The target is a bacterial polymerase beta nucleotidyltransferase domain-containing protein.

Target sequence: MTSTIPTQAPQRFGLPEAAIGAIQLVMAAHPEVERAILYGSRAIGRQRPASDIDLTLIGAAITPGTMARIEAELDDLLLPWMIDLSRLADLSHPPLREHIERVGVVLYGREPSPAGTP

Starting minibinder sequence: DNEEFRKVFEEIKKILERYGKELEELLKENDGNKEVKKLLKRVKRLMRIIDAAEKIMAKSSDEASEEWFKLVIEVLRENLQEFMKDIKKAKKQ

Modelled complex:
Amino acid sequence: MTSTIPTQAPQRFGLPEAAIGAIQLVMAAHPEVERAILYGSRAIGRQRPASDIDLTLIGAAITPGTMARIEAELDDLLLPWMIDLSRLADLSHPPLREHIERVGVVLYGREPSPAGTP
Amino acid sequence: DNEEFRKVFEEIKKILERYGKELEELLKENDGNKEVKKLLKRVKRLMRIIDAAEKIMAKSSDEASEEWFKLVIEVLRENLQEFMKDIKKAKKQ
């Protein structure tokens, strides 16, 4: 699955589905990650083919060690794009946080259990 | 055809190797130049991306693989254009 070459299908965010899936599998391997939010040019449809992949992670249990492992695993995918990875809680610049809130798209979300069901 | 993609990857690798040598020479003249160090890291990463694509190419020749190789080449070409501009700036400043 992680090495699947994309078939020619409509691309989301200018990325092949296989590339999106590979990133999602990295996130899924780390229980601390609750969500990964795509933002920037690819989120608003203004990307170029070589545009970076701007990702920010949400999860109260994410540590610097978690971030380092995820960065290494993303780098090991050897995708042709640079992945700009951050933790949302670490971003303090208000215009950037407003941008993410306005245009951010959930690229990965851990499946929540049904909320308080009987 | 994988043969044509292989030739393009080899051409790009030769360009990257030449730039890598130029950047290493610049570091010998000024080993604290952070911009040159960043550029050298980009060259090395681009070389690894090509190596990974070549490994996939050795294992696969279907149509989906060809579309991937075309995309990788397009991204590499854009990176090379930006890279050449960045090297010029690093040499002058």

All structures and binding effects described here are computed predictions, with no experimental measurement behind them.

## Round 1: Leu71

Changing the binder's Leu71 to Phe is predicted to diminish binding sharply. In the starting design, our first reference, this leucine on helix 3 rests against the target's Pro16 and Trp81. With phenylalanine, the model cannot place the binder reliably, perhaps because the larger, rigid ring does not fit that space.

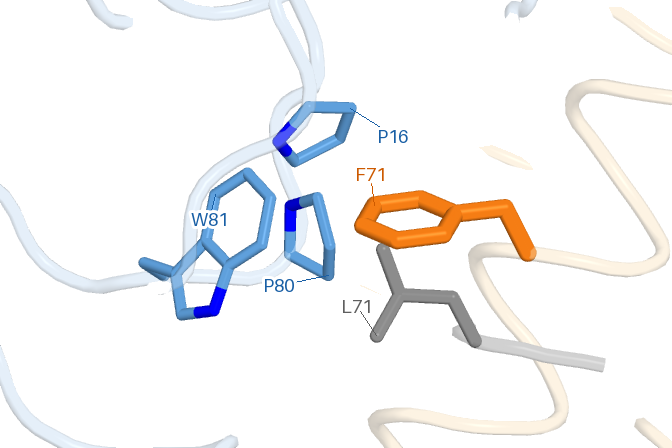
Leu71 to Phe beside target Pro16, Pro80 and Trp81, with the old side chain gray, the new one orange and target residues blue. Dashes in these pictures mark polar contacts in a single prediction; only those that persist from model to model count as bonds in the text.

## Round 2: Arg45

Arg45 to Glu, on helix 2, leaves predicted binding about the same and is not kept. Arginine forms a salt bridge with target Asp75 and a hydrogen bond to the backbone of target Leu79. Glutamate makes neither and lies against target Met82. The binder also shifts, bringing its Ile56 onto target Leu78 and its Trp68 onto target Leu79, which may offset the losses.

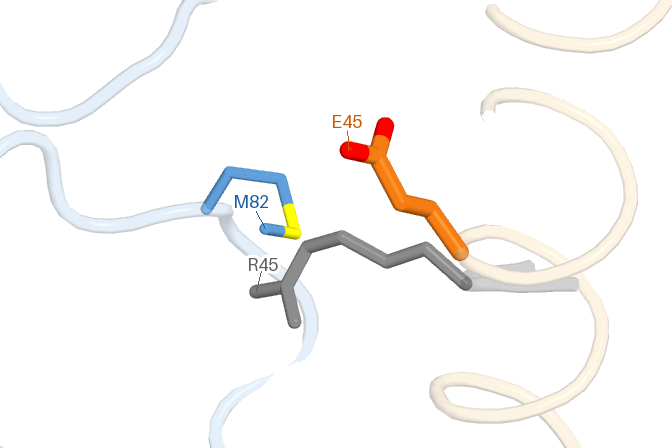
Arg45 to Glu near target Met82, with the old binder overlaid on the new pose.

## Round 3: Arg45 and Ala64

Together, Arg45 to Lys and Ala64 to Tyr are disfavored by the calculation. Lysine keeps the positive charge but trades arginine's links to target Asp75 and Leu79 for contact with Met82. Tyrosine reaches target Ala18, whereas alanine only grazes Ile5, Pro6 and Thr7. The binder shifts, and neither substitution can be blamed alone. The reference stands.

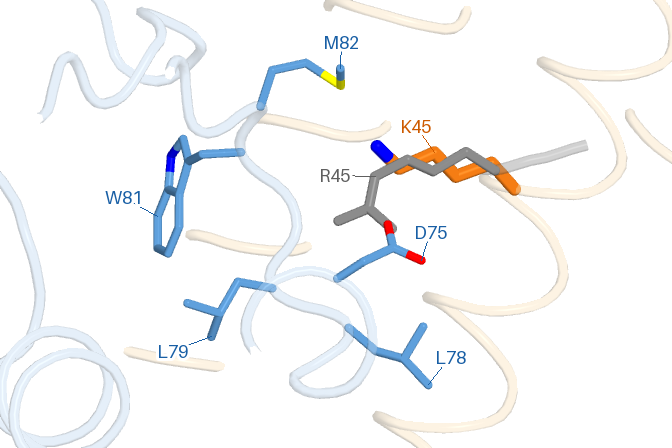
Arg45 to Lys among target Asp75, Leu78, Leu79, Trp81 and Met82.

## Round 4: Ile56 and Ser65

The pair Ile56 to Leu and Ser65 to Thr is predicted to stabilize the complex, and becomes the reference. Ile56, on helix 2, leans on target Ile5, which Ser65, on helix 3, just brushes. Neither replacement touches the target consistently, and binder Ala52 loses contact with target Leu78. These contacts do not explain the gain.

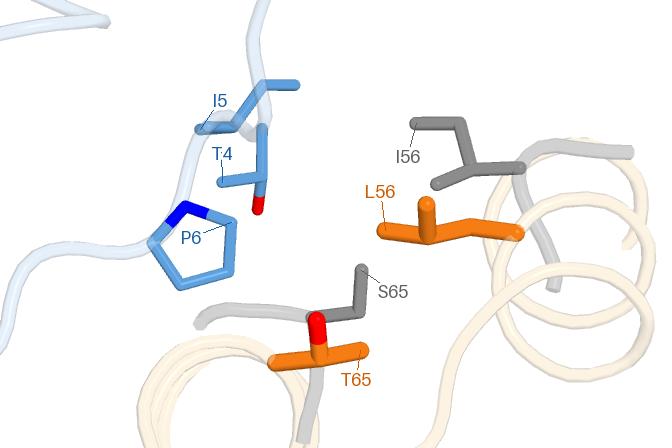
Ile56 to Leu and Ser65 to Thr near target Thr4, Ile5 and Pro6.

## Round 5: Glu74 and Val75

With Glu74 to Asp and Val75 to Gly, the binder is less likely to bind, by the model, so both are dropped. The shorter aspartate loses glutamate's contact with target Pro49. Valine sits against target Ala50, Pro80 and Trp81, while glycine scarcely meets the latter two. The binder shifts, and its Glu78 loses a salt bridge to target Arg48. Either shortened residue could contribute.

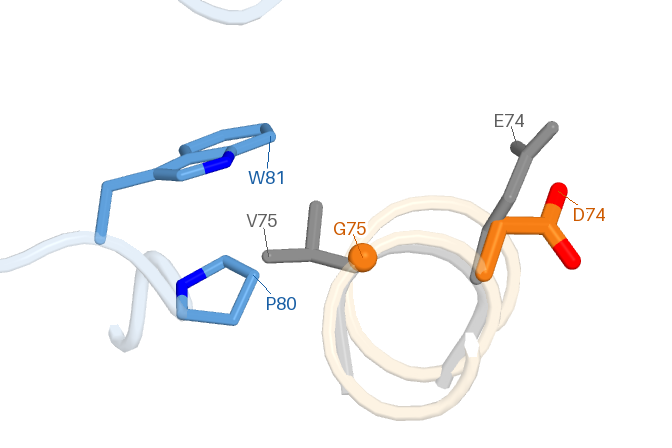
Glu74 to Asp and Val75 to Gly near target Pro80 and Trp81, with the old binder overlaid on the new pose.

## Round 6: Trp68 and Glu74

Trp68 to Phe, combined with Glu74 to Gln, is strongly disfavored by the calculation and discarded. In the reference, these helix 3 residues cover target Pro16, Pro80 and Trp81 (Trp68) and Pro49 (Glu74). The variant has no dependable binding arrangement. A smaller ring or a lost charge could be responsible, and this round cannot separate them.

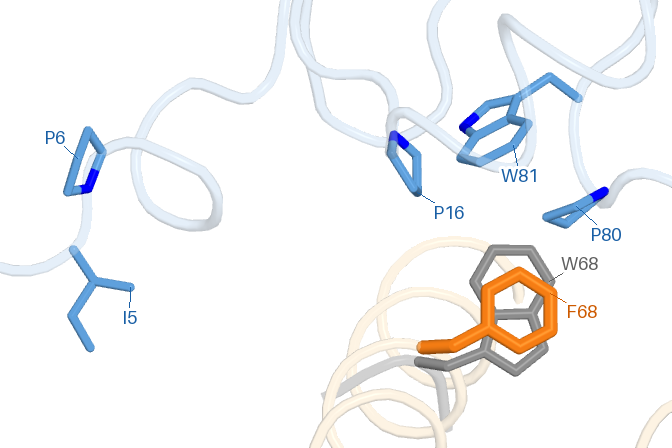
Trp68 to Phe with target Ile5, Pro6, Pro16, Pro80 and Trp81.

## Round 7: Glu74

On its own, Glu74 to Arg is predicted to destabilize the complex, so glutamate stays. Both side chains touch target Pro49, and the variant even adds contacts with target Met82 and Leu78 elsewhere. Contacts therefore do not account for the decline, though a positive charge may be unwelcome near target Arg48.

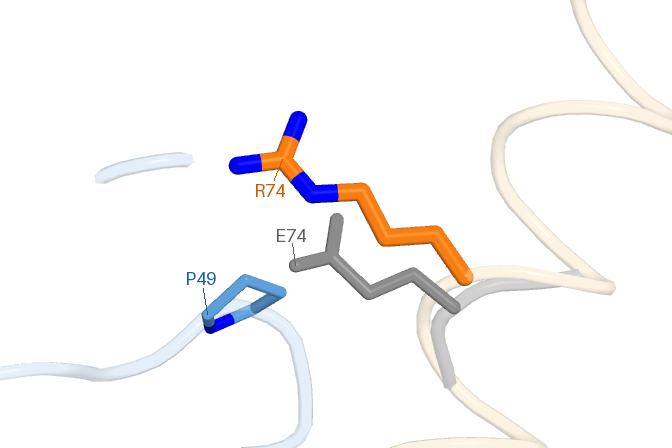
Glu74 to Arg beside target Pro49.

## Round 8: Ile49

Ile49 to Arg makes little difference to predicted binding and is not carried forward. Isoleucine, on helix 2, lies across target Leu78, Leu79 and Pro80. Arginine keeps both leucine contacts and adds a salt bridge to target Asp75, plus hydrogen bonds to the Asp75 and Leu79 backbones. However, it gives up Pro80, and binder Arg45 loses its own bond to Leu79. Gains and losses appear to cancel.

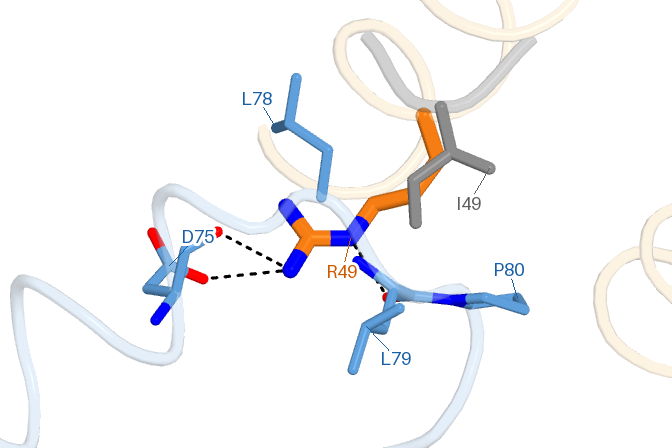
Ile49 to Arg among target Asp75, Leu78, Leu79 and Pro80.

## Round 9: Trp68

Trp68 to Ile makes the design far less likely to bind, by the model, and tryptophan is retained. Its broad ring spans target Pro16, Pro80 and Trp81, whereas with isoleucine no reliable placement emerges. Prolines pack well against aromatic faces, so this patch probably needs a large flat surface, an inference consistent with round 6.

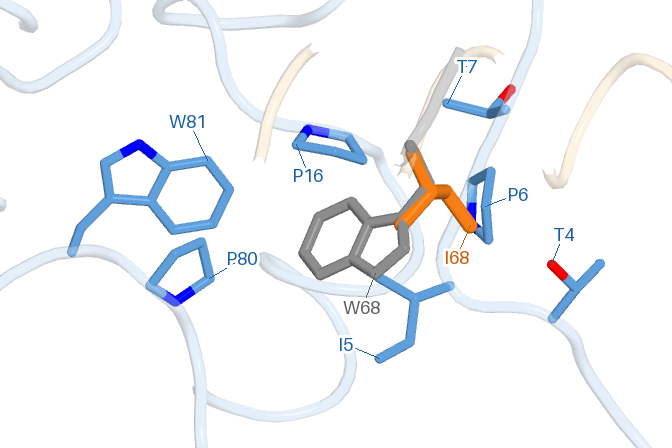
Trp68 to Ile near target residues including Pro16, Pro80 and Trp81, with the variant overlaid on the earlier pose.

## Round 10: Arg45

Replacing Arg45 with Leu is predicted to diminish binding, leaving the reference unchanged. Leucine gains contact with target Met82, but its nonpolar side chain cannot reproduce arginine's hydrogen bond to the target's Leu79 backbone. That loss may matter here, although the shifted complex of round 2 tolerates it.

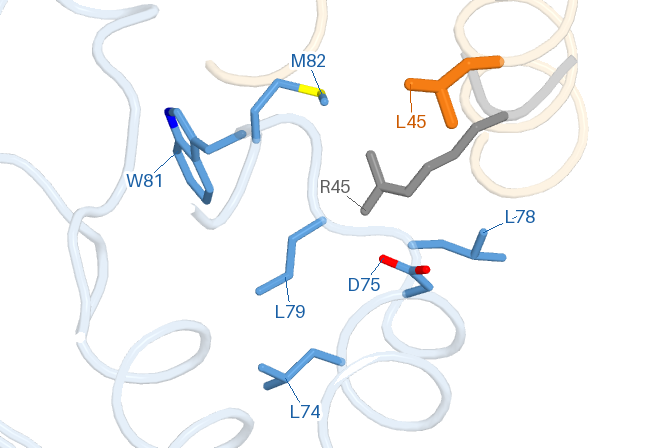
Arg45 to Leu among target residues including Asp75, Leu79 and Met82.

## Round 11: Arg45

Arg45 to His is predicted to boost binding and gives a new reference. Histidine preserves the hydrogen bond to the target's Leu79 backbone while also resting on Met82. Elsewhere, binder Glu78 gains packing against target Arg48. Glutamate, lysine and leucine also reach Met82 but lack the hydrogen bond, so histidine's advantage plausibly comes from doing both.

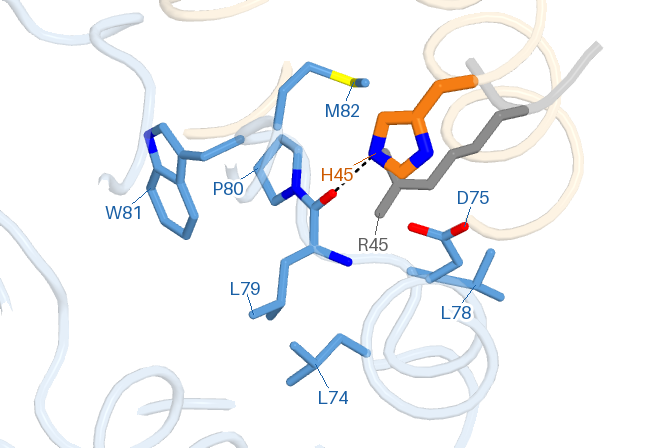
Arg45 to His among target residues including Leu79, Pro80 and Met82.

## Round 12: Lys70 and Glu82

The calculation favors Lys70 to Glu together with Glu82 to Ile, and both helix 3 substitutions join the reference. Position 70 has no lasting target contact before or after. Glu82 forms a salt bridge with target Arg48, which isoleucine gives up without a steady replacement. The contacts leave this improvement unexplained, and neither substitution can take sole credit.

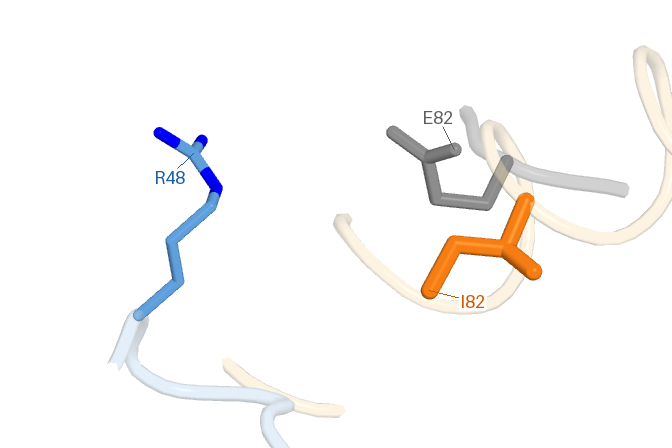
Glu82 to Ile near target Arg48.

## Round 13: Val75

Val75 to Gly, now alone, is predicted to destabilize the complex severely and is rejected. Valine fills the space against target Ala50, Pro80 and Trp81, and without it the model finds no convincing way to seat the binder. Glycine probably leaves a cavity and may also loosen helix 3, which could contribute to the milder decline in round 5.

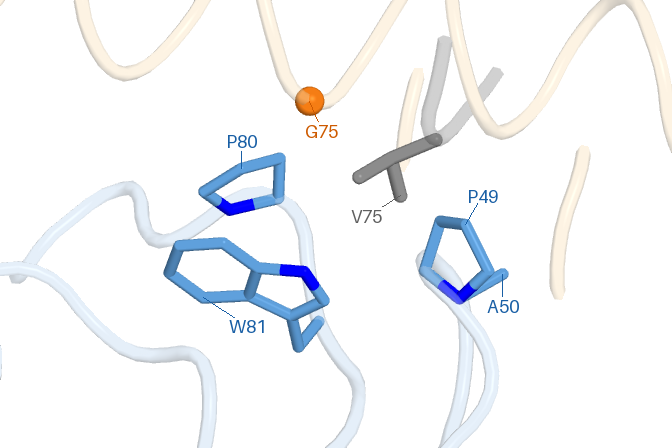
Val75 to Gly beside target Pro49, Ala50, Pro80 and Trp81.

## Round 14: Glu78

Shortening Glu78 to Asp makes the design more likely to bind, by the model, and updates the reference. Aspartate keeps the salt bridge to target Arg48, the hydrogen bond to the Ala50 backbone and the packing on both, and it adds Pro49. Binder Ile82 now meets target Arg48 too. The shorter acid seems to fit this loop more snugly, even though binder Lys41 and Arg48 lose salt bridges to target Glu71 and Asp76, respectively.

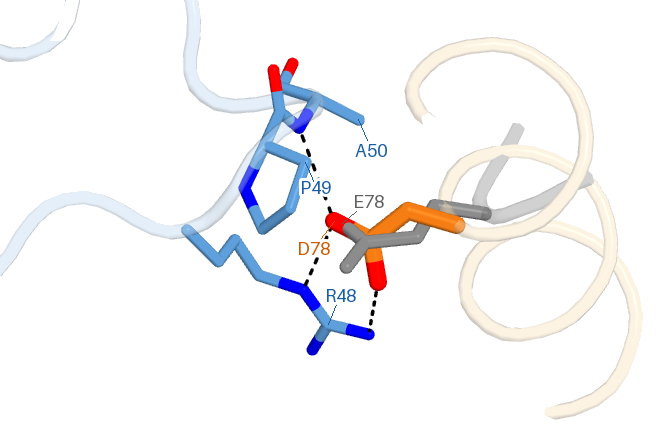
Glu78 to Asp against target Arg48, Pro49 and Ala50.

## Round 15: Lys41

With Lys41 to Phe, predicted binding is essentially unchanged, so lysine remains. Both side chains extend from helix 2 to lie on target Met82, suggesting that a lysine's carbon chain serves as well as a ring. A new hydrogen bond from binder Glu67 to the target's Gln8 backbone brings no evident benefit.

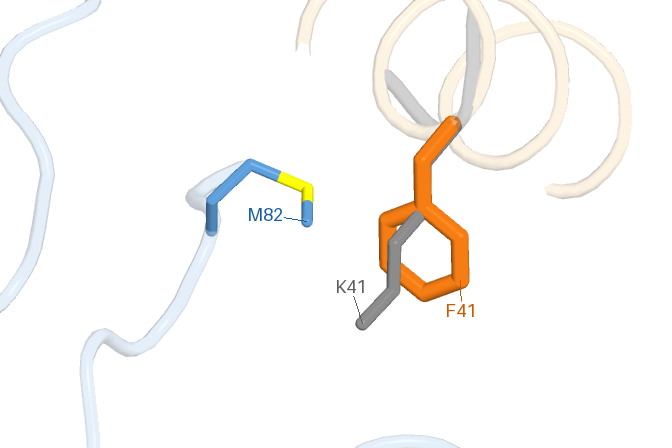
Lys41 to Phe beside target Met82, with the old binder overlaid on the new pose.

## Round 16: Arg48

Changing the binder's Arg48 to Asn is neither favored nor disfavored by the calculation, and is not adopted. In the current reference, this helix 2 arginine only skims target Asp75, Asp76 and Leu78. Asparagine makes no persistent contact, but there is apparently little to lose.

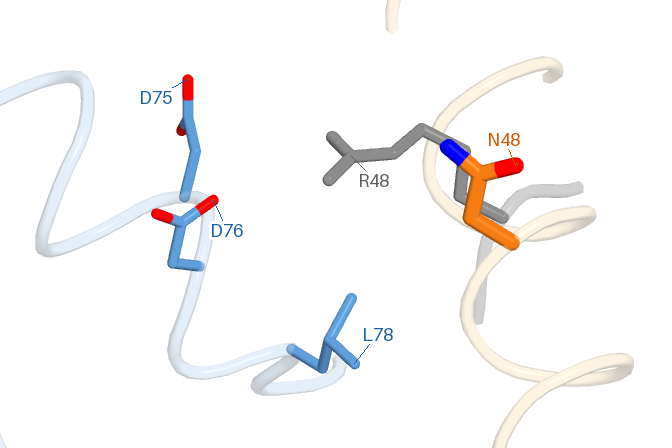
Binder Arg48 to Asn near target Asp75, Asp76 and Leu78.

## The resulting design

The best design overall is the reference from round 14, carrying Arg45 to His, Ile56 to Leu, Ser65 to Thr, Lys70 to Glu, Glu78 to Asp and Glu82 to Ile. It is predicted to bind far better than the starting design, and the model is confident of its interface.

Final sequence: DNEEFRKVFEEIKKILERYGKELEELLKENDGNKEVKKLLKRVKHLMRIIDAAEKLMAKSSDEATEEWFELVIEVLRDNLQIFMKDIKKAKKQ

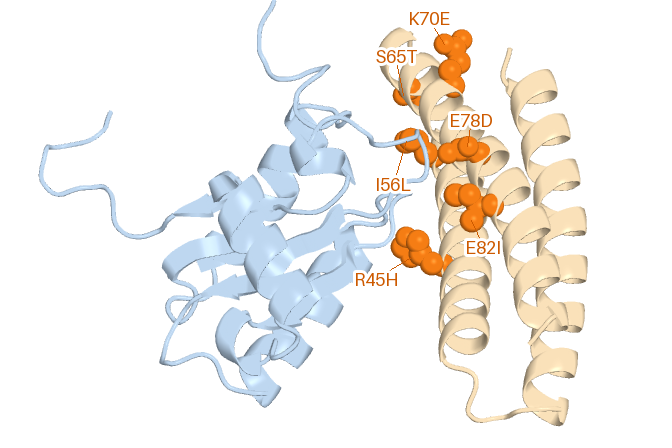
The final complex, with the target pale blue, the binder pale orange and side chains that differ from the start as orange spheres.

## What this target wants

The predictions favor a closely fitted nonpolar core on target Pro16, Pro80 and Trp81. Binder helix 3 supplies it with a broad aromatic at Trp68, a medium aliphatic at Leu71 and a small branched side chain at Val75. Avoid isoleucine at 68, phenylalanine at 71 and glycine at 75, each of which alone causes a large predicted loss.

At the target's Arg48 to Ala50 loop, the calculation prefers acids on the binder: a short aspartate at 78, and glutamate over arginine at 74. On helix 2, it favors histidine at 45, which bonds to the target's Leu79 backbone and packs on Met82, while leucine there is disfavored. Binder Ile49 covers target Leu78, Leu79 and Pro80, with arginine a comparable alternative, and binder positions 41 and 48 tolerate the substitutions tried. Adding salt bridges is no sure route to better predicted binding, since several disappear in rounds that the calculation favors.